# Editing a nanobody against a DUF3718 domain-containing protein

The target is a DUF3718 domain-containing protein from Gammaproteobacteria: MRFTACLMAAGLVAGSLTYSPSSHANVEQLVASMCDYVAADDKNRLRKKLKDARIKLRSVYDGVSCNGNSLLRTAMLADAQDVGVFLVKQLPRKSLSSAEADGQTVLQWAEAQGLANSAIAAEISSRAN

The starting nanobody, numbered sequentially and not by an antibody scheme: EVQVVESGGGLVQPGGSLRLSCAASGFTLSSIRWKLGWYRQAPGNQHERVAIIIRLDIAFYPDSVKGRFTISRDNAKNTGYLQMNSLKSEDTAVYYCAAIRSRNPSIEYWGQGTQVTVSS

The predicted pose of the binder on its target:
Amino acid sequence: MRFTACLMAAGLVAGSLTYSPSSHANVEQLVASMCDYVAADDKNRLRKKLKDARIKLRSVYDGVSCNGNSLLRTAMLADAQDVGVFLVKQLPRKSLSSAEADGQTVLQWAEAQGLANSAIAAEISSRAN
Amino acid sequence: EVQVVESGGGLVQPGGSLRLSCAASGFTLSSIRWKLGWYRQAPGNQHERVAIIIRLDIAFYPDSVKGRFTISRDNAKNTGYLQMNSLKSEDTAVYYCAAIRSRNPSIEYWGQGTQVTVSS
């Protein structure tokens, strides 16, 4: 009782529907796992993690940040061709062509980083047009 | 021939620190196509990745070691490192470095491992 009161008081404005210590910890762990699997080019574990959580990539992509980078940018920084192509195939064309948090699309950002010639960039270009 | 060799393992008391080294040969650690990871395996468990470093020296850690472990590399020495601080008994394991080249499927080159034991 005394521990639970301390734990709950801080975050309860956010709706009790989805928020609980267990649910919040699961979301943080999910994000950390996604970033880790993308950095390691581990498509199979990424796919399994999304399946086990019953989450579609498109529903969470905009909310995932890996040290300030989107999942696609993280894949390009890691040269993670297998997982990167998987990510592109799972995302709608709108997500692939929209500006991300810094105002750049993934392709604009990739060109600025010298990554425009990657297989991931080619897959994005193919899917977006 | 791509090779990585670990060193720096040993016995340390809880709360102590240890730095592992990973000497790489046959490839350049700074190359965009290579990632360096540290893994550990305790008896009866599967390998757990405890750190990975990618381009721009961006690093990733699981929650079990985040804030205590730091992966780094020295491109001039073609050597990676794992700084382990605030060690706990549950950190006891054989630690491996691995060089990872993204392919389809990915190719991983593993060292022989170095034992880290955290015990009073």

All structures and effects of edits described here come from computation, not from experiment.

## Across the three CDR loops

Problem: What does S102T, which adds a methyl group in the binder's CDR3, do to the starting design?

Solution: Predicted binding is reduced. Serine rests against target D79 and hydrogen-bonds to its backbone. Threonine keeps the hydroxyl, but the variant cannot be placed reliably, so the cause is unclear. The starting design is kept.

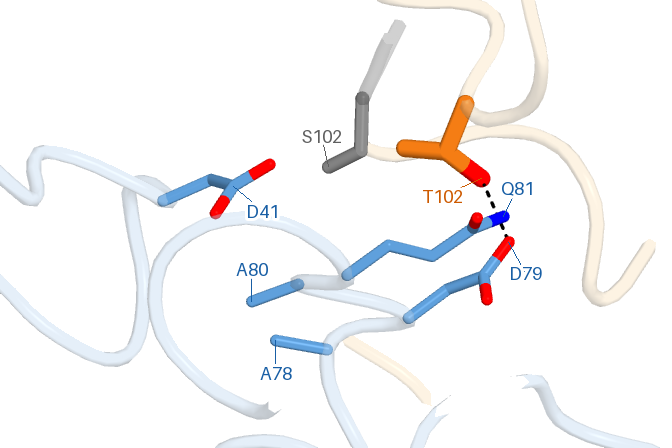
S102T, with the old side chain in gray, the new one in orange and target residues D41 and A78 to Q81 in blue. These views use one predicted model apiece and draw its polar contacts as dashes; some don't hold up in repeat predictions, and the text doesn't count them.

Problem: How does F60S, trading an aromatic ring in CDR2 for a small polar group, affect the design?

Solution: It is predicted to diminish binding sharply. Binder F60 lies against target C35, A39, C66 and T74. The variant has no dependable pose, but serine is probably too small to cover this largely nonpolar patch. F60 stays.

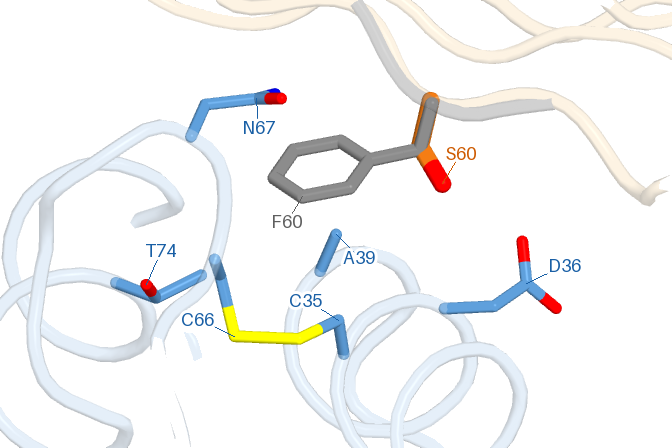
F60S overlaid on the earlier pose, near target C35, D36, A39, C66, N67 and T74.

Problem: What happens when R33F replaces a positive charge in CDR1 with a ring?

Solution: Predicted binding is about unchanged. The salt bridge to target D79 goes, and phenylalanine only grazes that residue. The pose shifts: binder R103 now pairs with D79, while K35 and R55 gain hydrogen bonds to the target backbone. These gains may offset the losses, which include some K35 packing and the bond from binder S106 to target D41. The edit is not adopted.

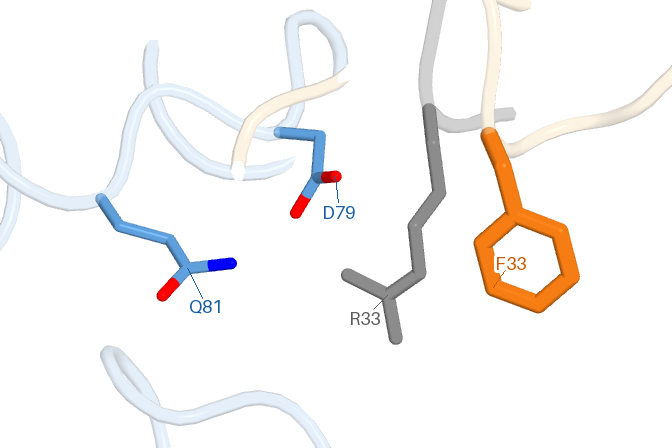
R33F beside target D79 and Q81.

Problem: What follows from A59Y, which enlarges a small CDR2 residue?

Solution: Predicted affinity is much lower. Binder A59 hydrogen-bonds to target N67 through its own backbone. Tyrosine could make the same bond, so its bulk may be the trouble, though there is no trustworthy pose to confirm this. Alanine remains.

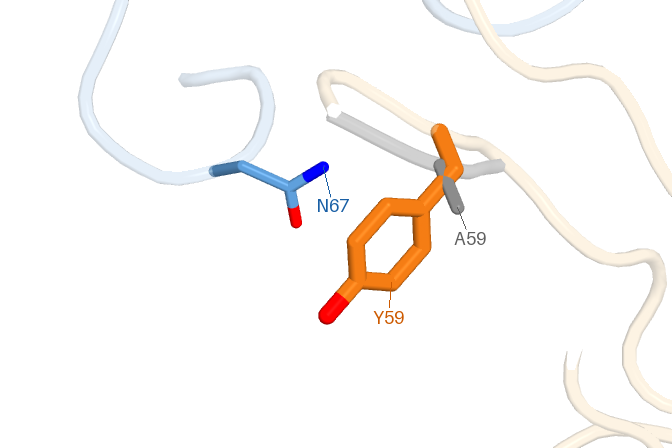
A59Y superimposed on the earlier pose, with target N67.

Problem: How does the design respond to a negative charge in CDR3, from S102D?

Solution: There is little change in predicted binding. The serine's contacts with target D79 vanish, and aspartate sits near the like-charged target D41. Binder K35 gains a hydrogen bond to the backbone of target A39 but loses packing, and binder S106 loses its bond to D41. These contacts do not readily explain the neutral result. Serine is retained.

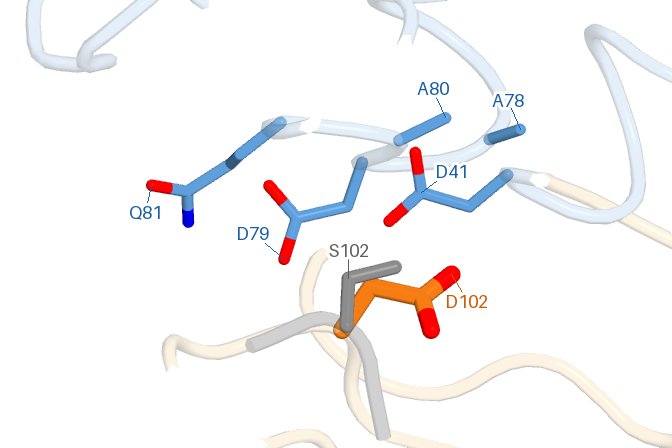
S102D among target D41, A78, D79, A80 and Q81.

Problem: What comes of K35F, an aromatic in place of a CDR1 lysine?

Solution: The variant is expected to be a weaker binder. Lysine lies along target A39, A40 and A78 and hydrogen-bonds to the A78 backbone. A phenylalanine side chain cannot donate that bond, a plausible cause, although its placement is uncertain. The edit is dropped.

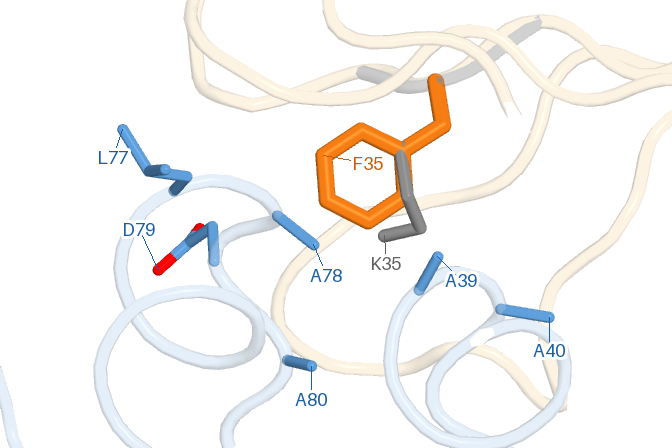
K35F laid onto the earlier pose, near target A39, A40 and L77 to A80.

Problem: What is the effect of S102R, which puts a long, positive side chain in CDR3?

Solution: Predicted affinity is lower. Arginine might seem suited to the acidic target D79, but no convincing pose emerges. It may be too large for the spot where serine reaches the D79 backbone. The starting design is still the best design so far.

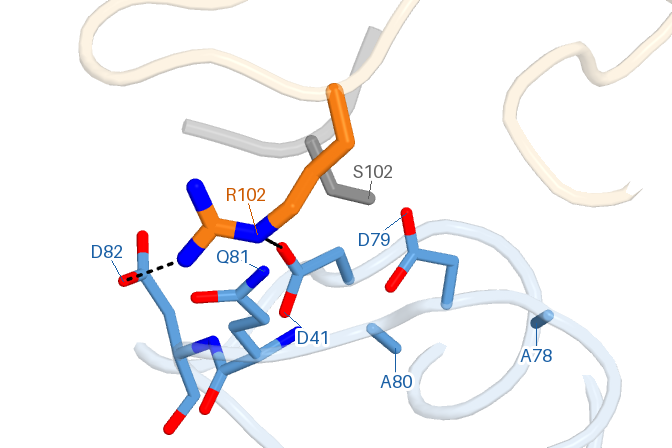
S102R with target D41 and A78 to D82.

## The aliphatic side chains of CDR2

Problem: How does I54Y, from a branched side chain to an aromatic one, fare in CDR2?

Solution: Predicted binding is greatly reduced. Binder I54 nestles against target L77 and A78, a good nonpolar match. Tyrosine may not fit there, though the variant's position is unresolved. I54 is kept.

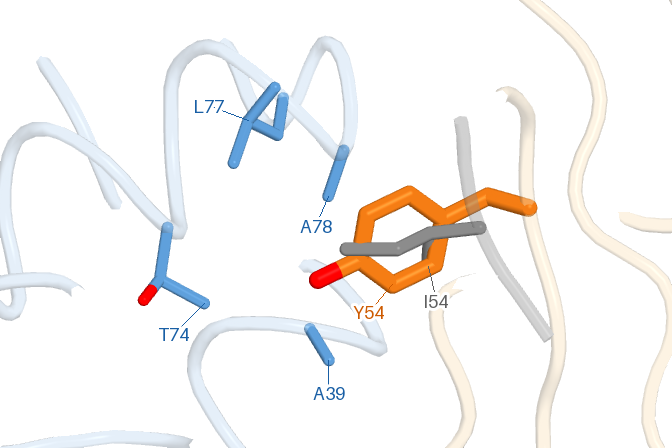
I54Y overlaid on the earlier pose, with target A39, T74, L77 and A78.

Problem: What does moving a methyl branch in CDR2, through I58L, do?

Solution: It is predicted to boost binding. Leucine touches target N67, as isoleucine does. Elsewhere, binder K35 loses its packing with target A39 and A40, and binder F60 loses touch with target C66, so the contacts do not explain the gain. The I58L variant becomes the best design so far.

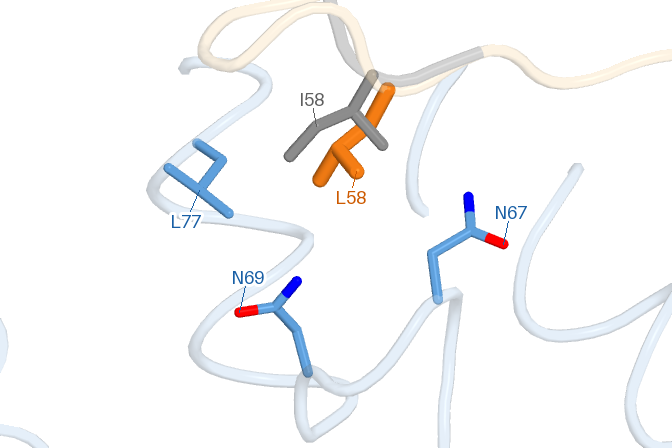
I58L next to target N67, N69 and L77.

Problem: With L58 in place, what happens when I54A shortens a CDR2 side chain?

Solution: A far weaker binder is expected. Alanine probably cannot span the gap to target L77 and A78 that isoleucine fills, and the modelled complex is too uncertain to show any substitute contact. The edit is discarded.

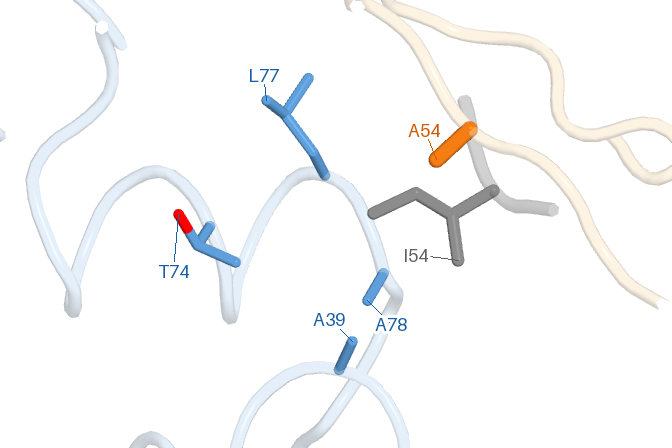
I54A with target A39, T74, L77 and A78.

## Along CDR3 and back to CDR2

Problem: How does S102I, a nonpolar replacement in CDR3, affect the I58L design?

Solution: The edit is predicted to diminish binding. In this background, serine hydrogen-bonds to both the backbone and the side chain of target D79. Isoleucine still touches D79 but makes neither bond, which suggests that packing alone serves this charged residue poorly. Serine stays.

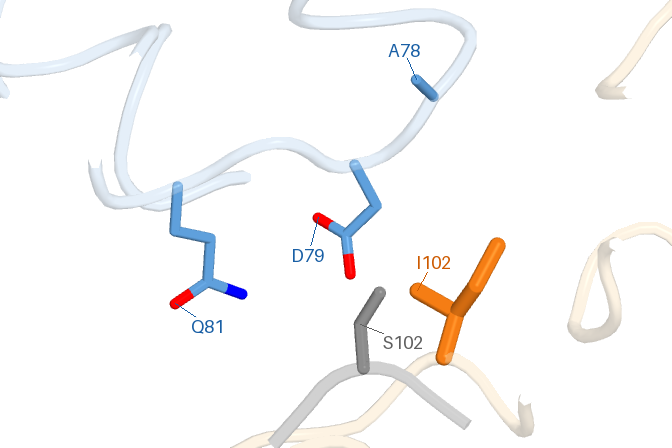
S102I beside target A78, D79 and Q81.

Problem: What does S102T do in CDR3 now that the binder carries L58?

Solution: Predicted binding is improved. Threonine preserves the hydrogen bonds to the backbone and side chain of target D79, and binder R103 gains a salt bridge to the same residue, which may account for the gain. The reversal from the first round could reflect the L58 background or variability in the predictions. I58L/S102T is now the best design so far.

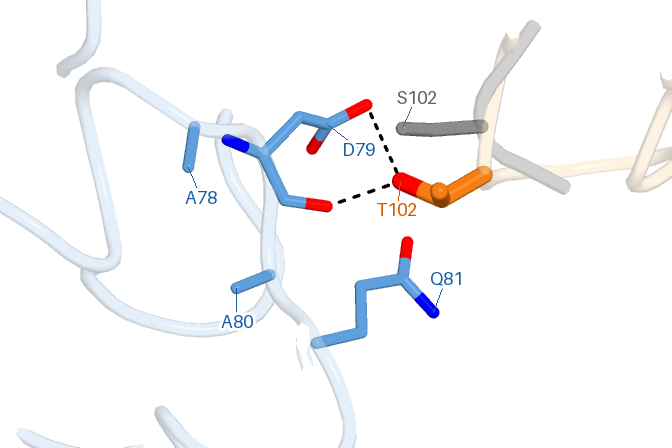
S102T alongside target A78, D79, A80 and Q81.

Problem: What results from I107E, which introduces an acid farther along CDR3?

Solution: Predicted affinity is lower. Neither side chain makes a lasting contact with the target. Binder T102 exchanges its hydrogen bond to the backbone of target D79 for packing, so the effect may be indirect, but its cause is unclear. I107 is retained.

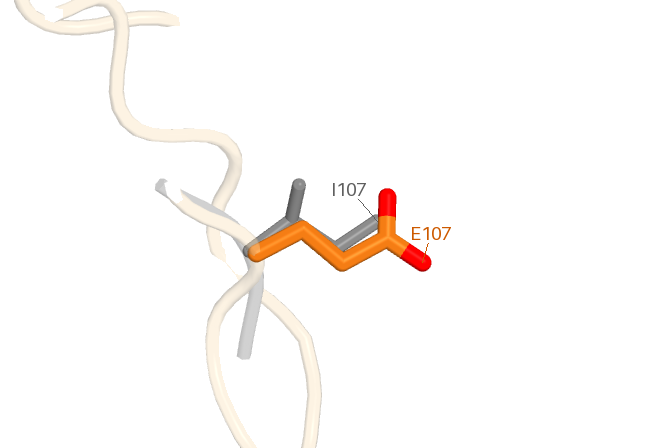
I107E, with no target residue close enough to draw.

Problem: What results from E108L, which removes an acid from CDR3?

Solution: Predicted affinity is higher. Again, neither side chain steadily touches the target. Binder I52 gains packing against target A40, and T102 makes the same exchange as in the previous round, so that exchange alone cannot explain either outcome. Less negative charge may suit a site bearing target D36, D41 and D79, though the neutral S102D result argues against a simple charge rule. E108L is carried forward.

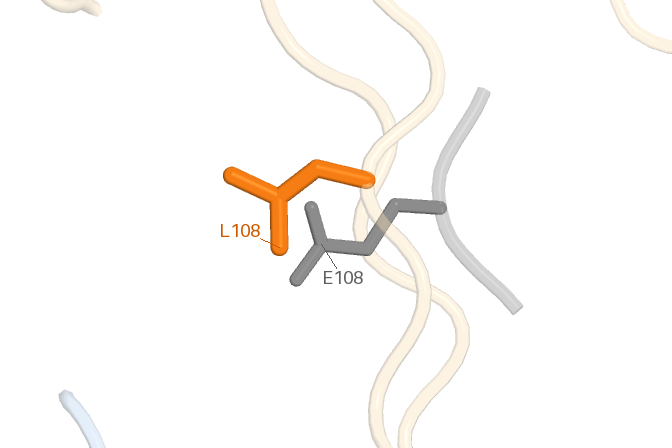
E108L, with no target residue near enough to be shown.

Problem: How does I54L, which shifts a branch in CDR2, affect the I58L/S102T/E108L design?

Solution: Predicted binding is strongly reduced. Leucine matches isoleucine in size and hydrophobicity, yet the variant finds no reliable pose. Taken with the tyrosine and alanine results, this suggests that the fit against target L77 and A78 depends on isoleucine's particular shape. The edit is rejected.

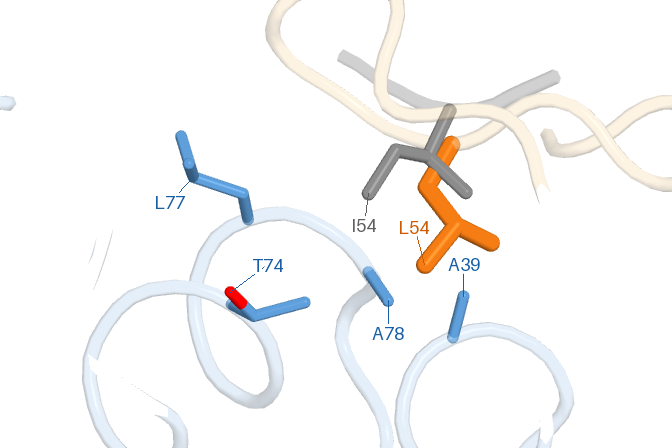
I54L superimposed on the earlier pose, near target A39, T74, L77 and A78.

## The whole interface

The best design overall is I58L/S102T/E108L, which is expected to be a much stronger binder than the start, with moderate confidence in its modelled interface.

Its sequence is: EVQVVESGGGLVQPGGSLRLSCAASGFTLSSIRWKLGWYRQAPGNQHERVAIIIRLDLAFYPDSVKGRFTISRDNAKNTGYLQMNSLKSEDTAVYYCAAIRTRNPSILYWGQGTQVTVSS

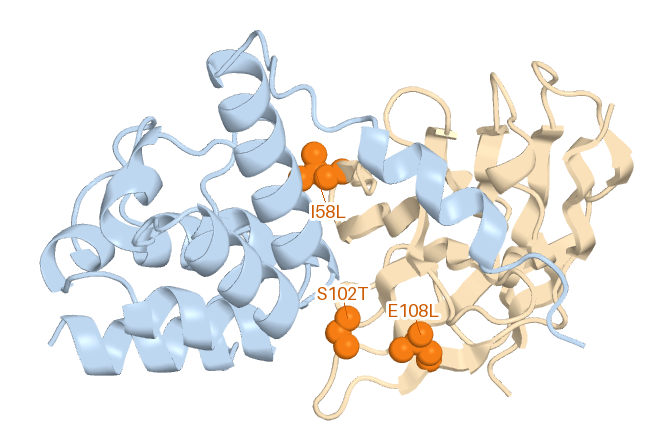
The final complex, with the target in pale blue, the binder in pale orange and the I58L/S102T/E108L side chains as orange spheres.

The predictions favor a nonpolar core built on the binder's CDR2. It needs isoleucine at 54 against target L77 and A78, and a large hydrophobic side chain such as phenylalanine at 60 over target C35, D36, A39 and T74. Binder I52 adds packing with target A39 and A40, binder L56 with target L77, and binder I32 in CDR1 with target L115. Alanine is favored over tyrosine at 59 and leucine over isoleucine at 58, although neither is among the final design's main contacts.

Around that core, the modelled interface is polar. Binder K35 bonds to the backbone of target A39 and A78, binder R49 pairs with target D36, and binder R55 reaches the backbone of target Q113. Binder position 102 does best with a small hydroxyl side chain that can bond to target D79, with threonine favored only alongside L58. Away from direct contact, nonpolar residues are preferred to glutamate at binder positions 107 and 108.

In the binder, the predictions argue against reshaping I54, shrinking F60, enlarging A59, making K35 aromatic or putting a bulky side chain at 102.